# Substitutions in a minibinder against a bacterial flavin reductase-like protein

A phenylalanine in a surface loop is the most distinctive residue of this site on a bacterial flavin reductase-like domain-containing protein. Just before it runs a short helix that mixes small, hydrophobic and charged side chains. The starting design was a helical minibinder of 78 residues that lay across both features. All structures and outcomes below were computed, so they are plausible predictions that no experiment has checked.

Target sequence: MTSMTFDPQDQRRIMGKFATGVTVASTRNGDNTWGMTANAVTSLSLDPPLVLLCVKRDGQSHTQFSESGCFVLNILSAKQQAISDRFAFKGPKDFSDLEFTTAETGAPILADSLAWVDCKIVNTVRAGDHDMFIGEILAGDATEEEPLLYFSGGYSQILKNSE

Starting binder: SFLSEEEIADNHLKDIYDYIANEDDEDDVYDAFRIATRILYRLGRKEEAQAVLDRAIERYGEEDPDLEEDFKRNAGVI

Computed backbone of the complex, before any changes:
Amino acid sequence: MTSMTFDPQDQRRIMGKFATGVTVASTRNGDNTWGMTANAVTSLSLDPPLVLLCVKRDGQSHTQFSESGCFVLNILSAKQQAISDRFAFKGPKDFSDLEFTTAETGAPILADSLAWVDCKIVNTVRAGDHDMFIGEILAGDATEEEPLLYFSGGYSQILKNSE
Amino acid sequence: SFLSEEEIADNHLKDIYDYIANEDDEDDVYDAFRIATRILYRLGRKEEAQAVLDRAIERYGEEDPDLEEDFKRNAGVI
């Protein structure tokens, strides 16, 4: 058996089988809002209440989160695919034409999201080509909306079973 | 003055088309075609989606013979 370096395309293909929700991670620097579509997130700890957000080090998003020291994870509902696509694209990332509110940090909470957590960044850990931003949850809420799902490189929705 | 999901998508398509017209990075342009195709199919704008897909095939089809199938699967139409 020949040993080989693990191929990044295989990693993406394989990890795409791990179905996830989709977030827009948002922040604010003064009057400037910023968002980034992300699914590399997790609930990390209950005590203290921590989540993590993985951000590639060589992009504008990393600079925005590093400078602001905060983020909201906006867990998207099924009707927010256009918002997901917008914040995944390389174009403008501000919230000036979108409905949002704020809680503790000033980071945008998108209207009609399934759920959200408003976080201050309490630690940053370098890991390969990404940094892990560890956020302490200051506020959050959820709705009964259906989630936007991501599976095998495409969006999906929950299919309810009658029972 | 807040935008609906369809208005967000329309504005995003305009940005994507501008990106395709002005960018030199072929991986980024390829992805822009793929995203635009997905948006148009989701909105039910099949003729426009096929037109964008045909442009992508003309540009990348010799190097990527599976492009049409990949884009359509990404868009959820096959």

The binder's first helix ran along target Ala82, Ile83, Asp85, Arg86 and the loop's Phe89, while its second helix formed salt bridges with target Asp85 and Lys90. Each variant was built on the best design so far, called the parent, and compared with it.

## Ala9 to Val

Binder Ala9, in the first helix, only grazed target Ala82. With valine there, predicted affinity fell, and the variant was dropped. It had no reliable pose from which to read contacts. Valine branches close to the backbone and suits helices less well than alanine, which may explain the loss.

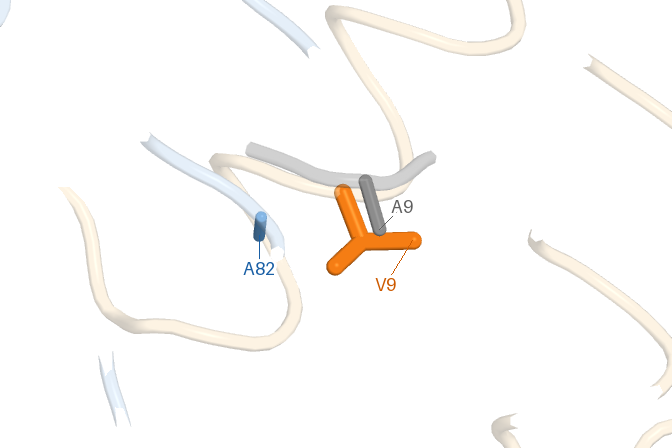
Binder Ala9 to Val beside target Ala82, with the old side chain in gray, the new one in orange and target residues in blue. Each close-up shows one of several predicted models, with close polar atoms joined by dashes; the text counts only contacts that most of the models share.

## Phe2 to Tyr

Phe2, in the binder's N-terminal loop, rested against target Leu98 and Glu99. Tyrosine left predicted binding essentially unchanged, and the parent stayed. The new ring met the same residues, so its hydroxyl apparently added little.

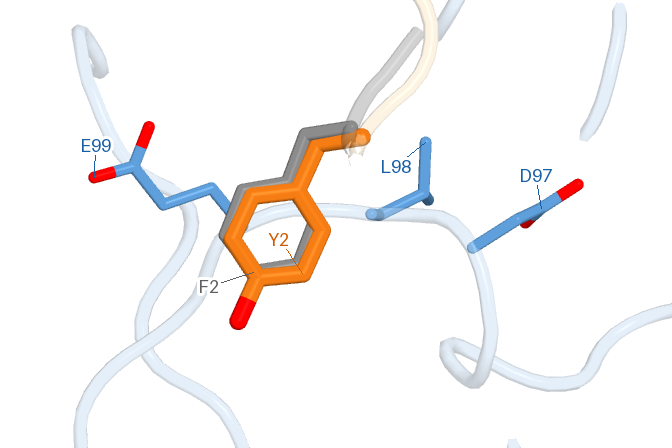
Binder Phe2 to Tyr, with target Asp97, Leu98 and Glu99.

## Ile8 to Leu and Asp28 to Arg

Binder Ile8, in the first helix, nestled among target Ala82, Ile83, Arg86 and Leu98. Asp28, in the binder's second helix, formed a salt bridge with target Lys90. The pair of substitutions was strongly disfavored by the calculation and was discarded. No trustworthy pose emerged. Arginine would put a positive charge beside the lysine, and leucine might fit the hydrophobic patch differently, but their effects could not be separated.

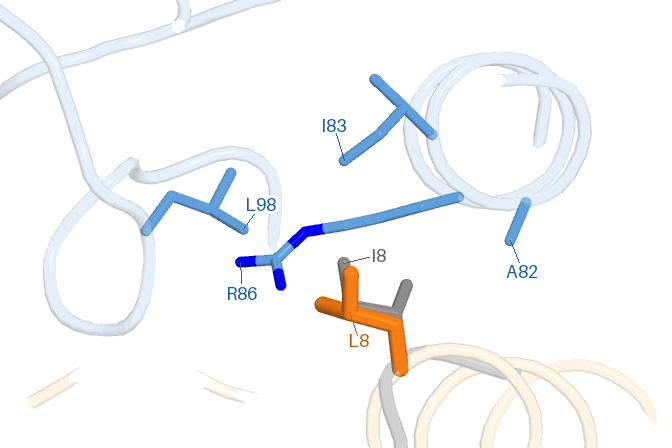
Binder Ile8 to Leu, with target Ala82, Ile83, Arg86 and Leu98.

## Glu5 to Ser

Near the start of the binder's first helix, Glu5 lay against target Lys79, Gln80 and Ala82 and hydrogen-bonded to the backbone of Ala82. Serine reduced predicted binding and was not kept. The variant's placement was uncertain, but serine was probably too short to reproduce those contacts.

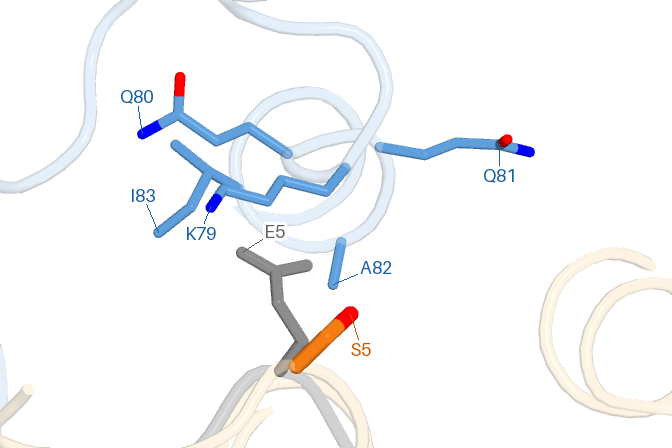
Binder Glu5 to Ser, with target residues Lys79 through Ile83.

## Phe2 to Met and Ala9 to Met

Binder Phe2 contacted target Leu98 and Glu99, while binder Ala9 just reached target Ala82. With methionine at both positions, predicted affinity fell sharply, so the parent was retained. The variant did not settle into a dependable pose, leaving no contacts to explain the loss and no way to assign it to either methionine.

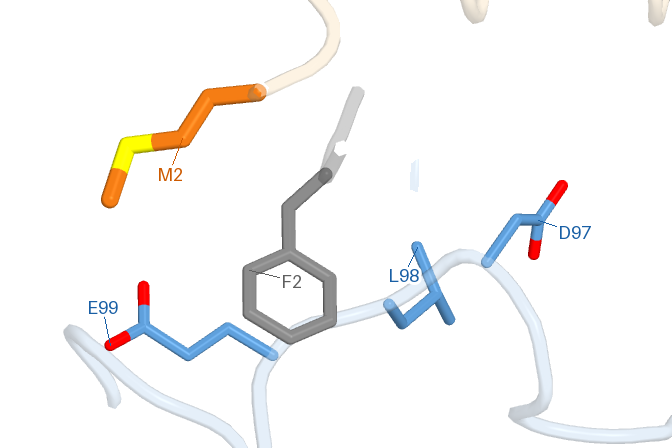
Binder Phe2 to Met near target Asp97, Leu98 and Glu99, with the variant laid onto the parent's pose.

## Phe2 to Ser

Serine replaced the binder ring that lay on target Leu98 and Glu99. Predicted binding was about the same, and the parent stood. Ser2 only brushed Glu99, binder Leu3 no longer leaned on target Asp97, and binder Ile8 lost touch with Leu98. That these losses cost so little suggested that the aromatic ring was dispensable.

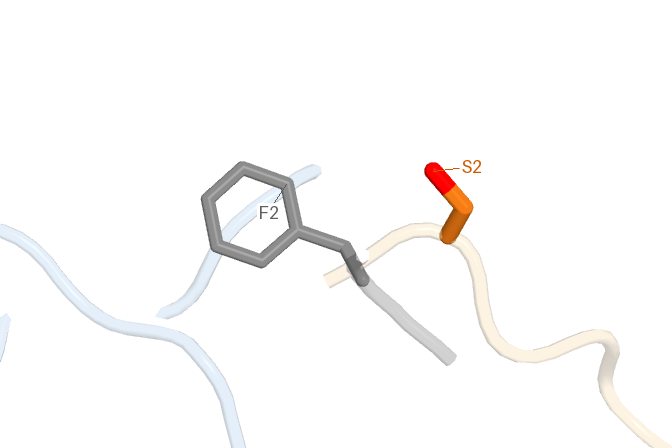
Binder Phe2 to Ser, with the old binder laid onto the new pose and no target residue near enough to be drawn.

## Ile8 to Glu

Binder Ile8 sat against target Ala82, Ile83, Leu98 and Arg86. The calculation strongly disfavored glutamate, which was rejected. No credible pose was found. Although the arginine offered a possible partner, the surroundings were largely nonpolar, and stripping water from a carboxylate there was probably too costly.

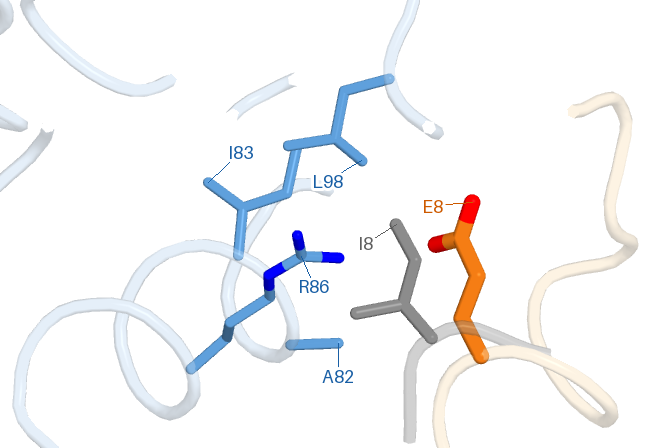
Binder Ile8 to Glu among target Ala82, Ile83, Arg86 and Leu98, with the variant laid onto the parent's pose.

## Asn74 to Asp

Asn74, in the binder's fourth helix, hydrogen-bonded to the backbone of target Gly153. Aspartate made no appreciable difference to predicted binding and was not adopted. It lost the bond and kept only a faint contact with Gly153, implying that this outlying interaction mattered little.

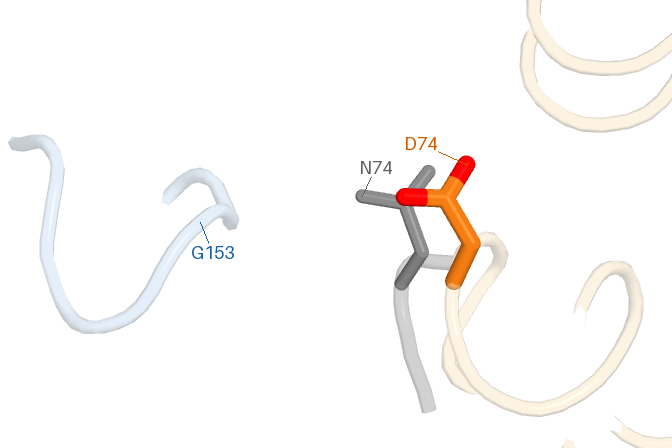
Binder Asn74 to Asp, with target Gly153.

## Tyr19 to Phe

Tyr19, late in the binder's first helix, lay against target Phe89. Predicted binding was practically unchanged with phenylalanine, so tyrosine stayed. Phe19 touched target Phe89, Lys90 and Gly91, while binder Phe2 slipped off target Leu98. The ring seemed able to serve here without its hydroxyl.

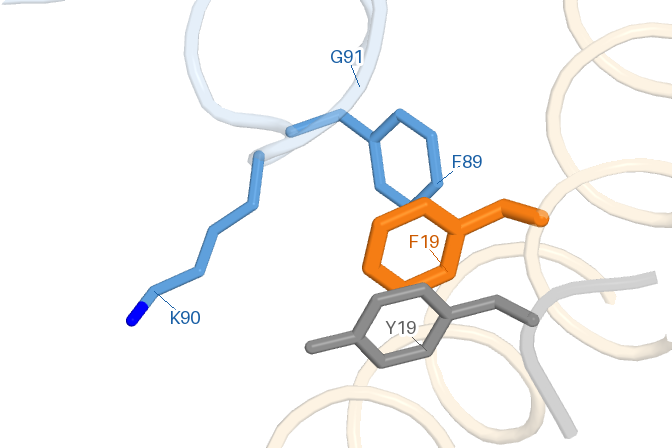
Binder Tyr19 to Phe, with target Phe89, Lys90 and Gly91.

## Ile35 to Met

Ile35, in the binder's second helix, scarcely reached target Phe89. With methionine, predicted affinity rose greatly, and this variant became the parent. Met35 pressed against both Phe89 and target Asp85, so its longer, flexible side chain probably filled space that isoleucine had left open.

The first helix adjusted too. Binder Asn11 gained a hydrogen bond to target Asp97, and binder Ile8 a backbone hydrogen bond to target Arg86. Binder Glu5 traded target Lys79 and Gln80 for Gln81, and binder Phe2 left target Leu98.

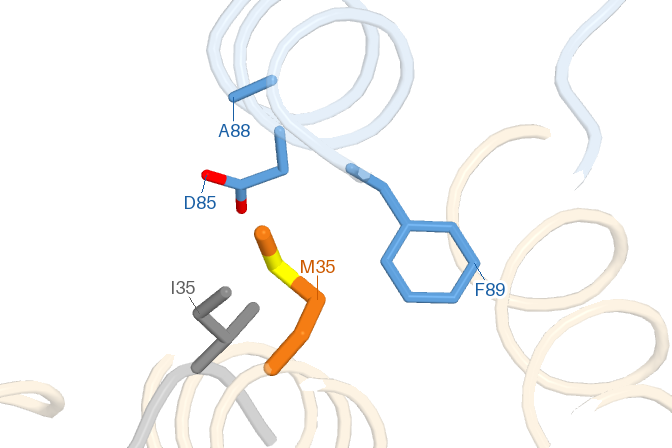
Binder Ile35 to Met, with target Asp85, Ala88 and Phe89.

## His12 to Asp

His12, midway along the binder's first helix, contacted target Arg86 and Phe89. Aspartate reduced predicted binding severely and was discarded. Asp12 made a salt bridge with Arg86 but lost Phe89. Binder Glu5 and Ile8 also lost their hydrogen bonds to target Ala82 and Arg86, respectively. The new charge pair apparently could not make up for uncovering the ring, and nearby target Asp85 may have repelled the carboxylate.

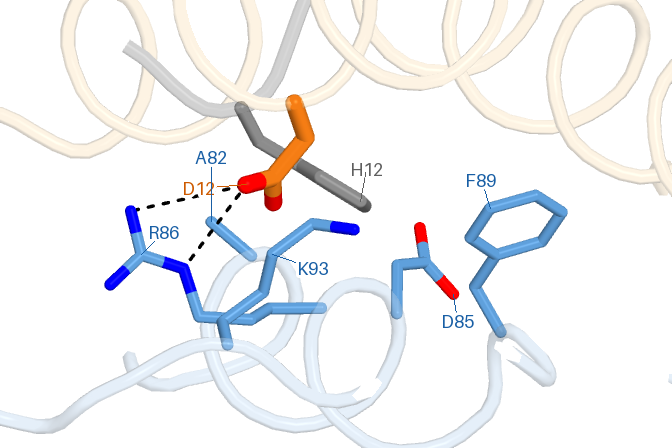
Binder His12 to Asp, with target Ala82, Asp85, Arg86, Phe89 and Lys93.

## Met35 to Trp

Binder Met35 lay on target Asp85 and Phe89. Predicted affinity fell with tryptophan, and methionine was retained. Trp35 kept both contacts and added target Ala88, but the first helix shifted: binder Glu5 moved from target Gln81 and Ala82 toward Lys79, and binder Ile8 lost its backbone bond to target Arg86. The rigid indole was probably too bulky for a space that suited methionine.

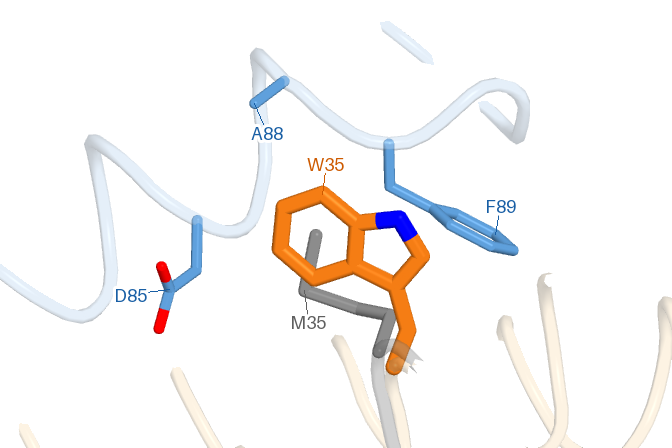
Binder Met35 to Trp, with target Asp85, Ala88 and Phe89.

## Ile8 to Glu alongside Met35

In this parent, binder Ile8 touched target Ala82, Ile83 and Leu98 and made a backbone hydrogen bond to Arg86. Glutamate again caused a steep fall in predicted affinity and was dropped. No reliable pose was obtained. The repeated result supported the inference that this patch accommodated a negative charge poorly.

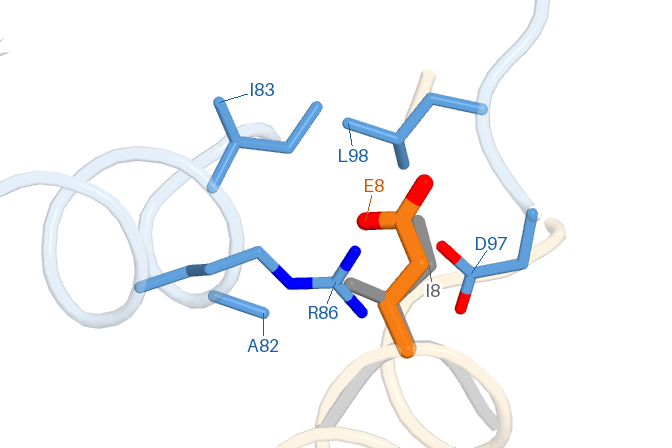
Binder Ile8 to Glu with target Ala82, Ile83, Arg86, Asp97 and Leu98, the variant laid onto the parent's pose.

## Ala9 to Tyr

Binder Ala9 still made only glancing contact with target Ala82. Tyrosine was favored by the calculation and was carried forward. Tyr9 lay across target Ala82 and Asp85 and hydrogen-bonded to the aspartate. Binder Asp15 picked up target Pro92, and binder Tyr19 moved from Pro92 to Lys90, although binder Ile8 lost its backbone bond to target Arg86.

Tyrosine probably succeeded by combining a flat surface with a hydrogen-bond donor. Valine and methionine offered neither, though both had been tried on an earlier parent, and methionine only in a pair.

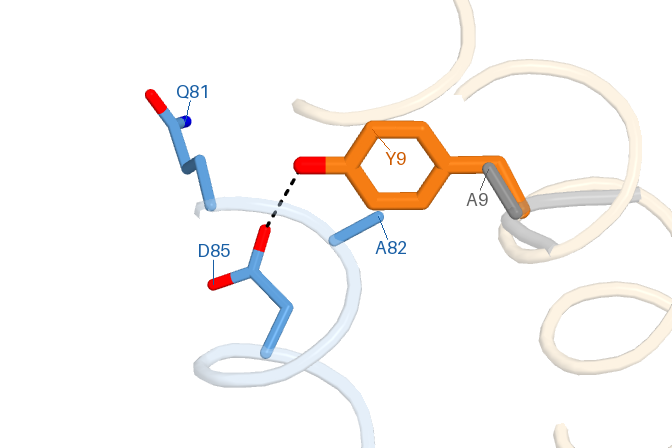
Binder Ala9 to Tyr, with target Gln81, Ala82 and Asp85.

## Phe2 to Thr and His12 to Leu

Binder Phe2 now rested on target Glu99 and Ala111, and binder His12 on target Asp85, Arg86 and Phe89. Together the substitutions improved predicted binding, and both entered the parent. Thr2 hydrogen-bonded to Glu99, Leu12 kept the histidine's contacts, and binder Tyr19 lost touch with target Gly91. Leucine may have suited the phenylalanine ring and the arginine's aliphatic stem, and threonine's bond may have helped, but neither was tested alone.

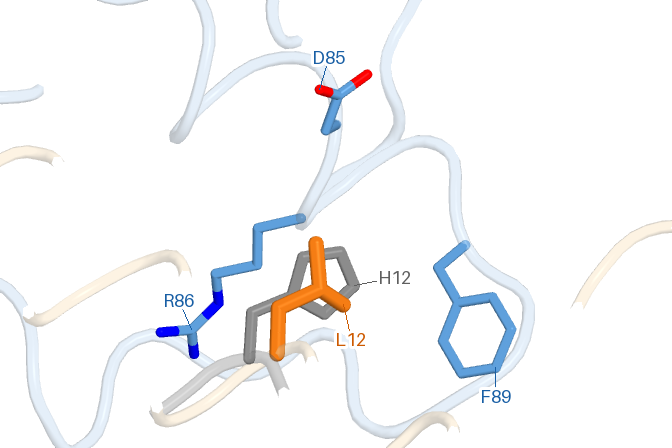
Binder His12 to Leu, with target Asp85, Arg86 and Phe89.

## Glu5 to Ile and Arg38 to Glu

By this point binder Glu5 only skimmed target Ala82, while Arg38, in the binder's second helix, formed a salt bridge with target Asp85. Predicted binding was greatly reduced, and the parent was kept. Ile5 lightly touched target Lys79 and Ala82, and Glu38 had no lasting target contact. Binder Arg42 abandoned target Gln81 to pair with Asp85. Reversing the charge beside Asp85 was a plausible cause, but a contribution from isoleucine could not be excluded.

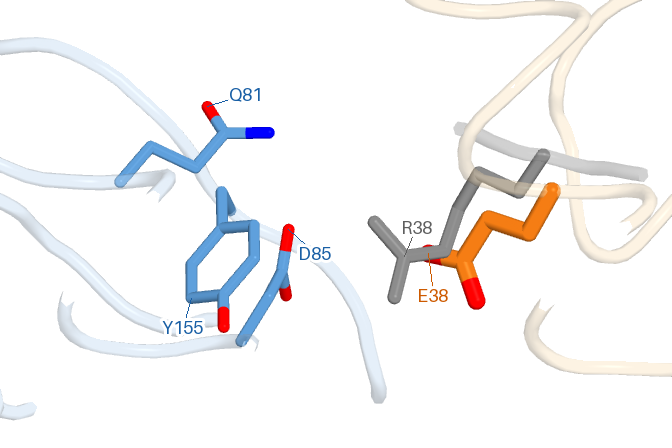
Binder Arg38 to Glu, with target Gln81, Asp85 and Tyr155.

## The overall best design

The best design carried Phe2 to Thr, Ala9 to Tyr, His12 to Leu and Ile35 to Met. Its predicted affinity was far above that of the start, and its interface was modelled with confidence.

Final binder: STLSEEEIYDNLLKDIYDYIANEDDEDDVYDAFRMATRILYRLGRKEEAQAVLDRAIERYGEEDPDLEEDFKRNAGVI

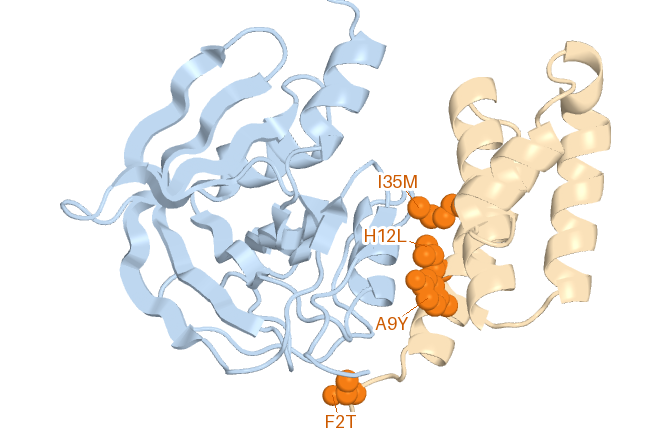
The whole final complex, with the target in pale blue, the binder in pale orange and side chains that differ from the start as orange spheres.

## What this target wants from a binder

The predictions favored hydrophobic cover around target Phe89, supplied by binder Leu12, Ile16, Met35 and an aromatic ring at position 19. Methionine at 35 outdid both the shorter isoleucine and the bulkier tryptophan. On the target's helix, they favored nonpolar Ile8 against Ala82 and Ile83, and Tyr9 bonding to Asp85.

The best design also held polar links from binder Arg38 to target Asp85, Asp28 to Lys90, Arg42 to Gln81 and Asn11 to Asp97. None was tested in isolation, but both variants that reversed a salt-bridging charge were strongly disfavored. Binder positions 2 and 74 appeared more tolerant.

The calculation disfavored acidic side chains at binder positions 8 and 12, even when a salt bridge formed, as well as valine at 9 and, in the starting design, serine at 5.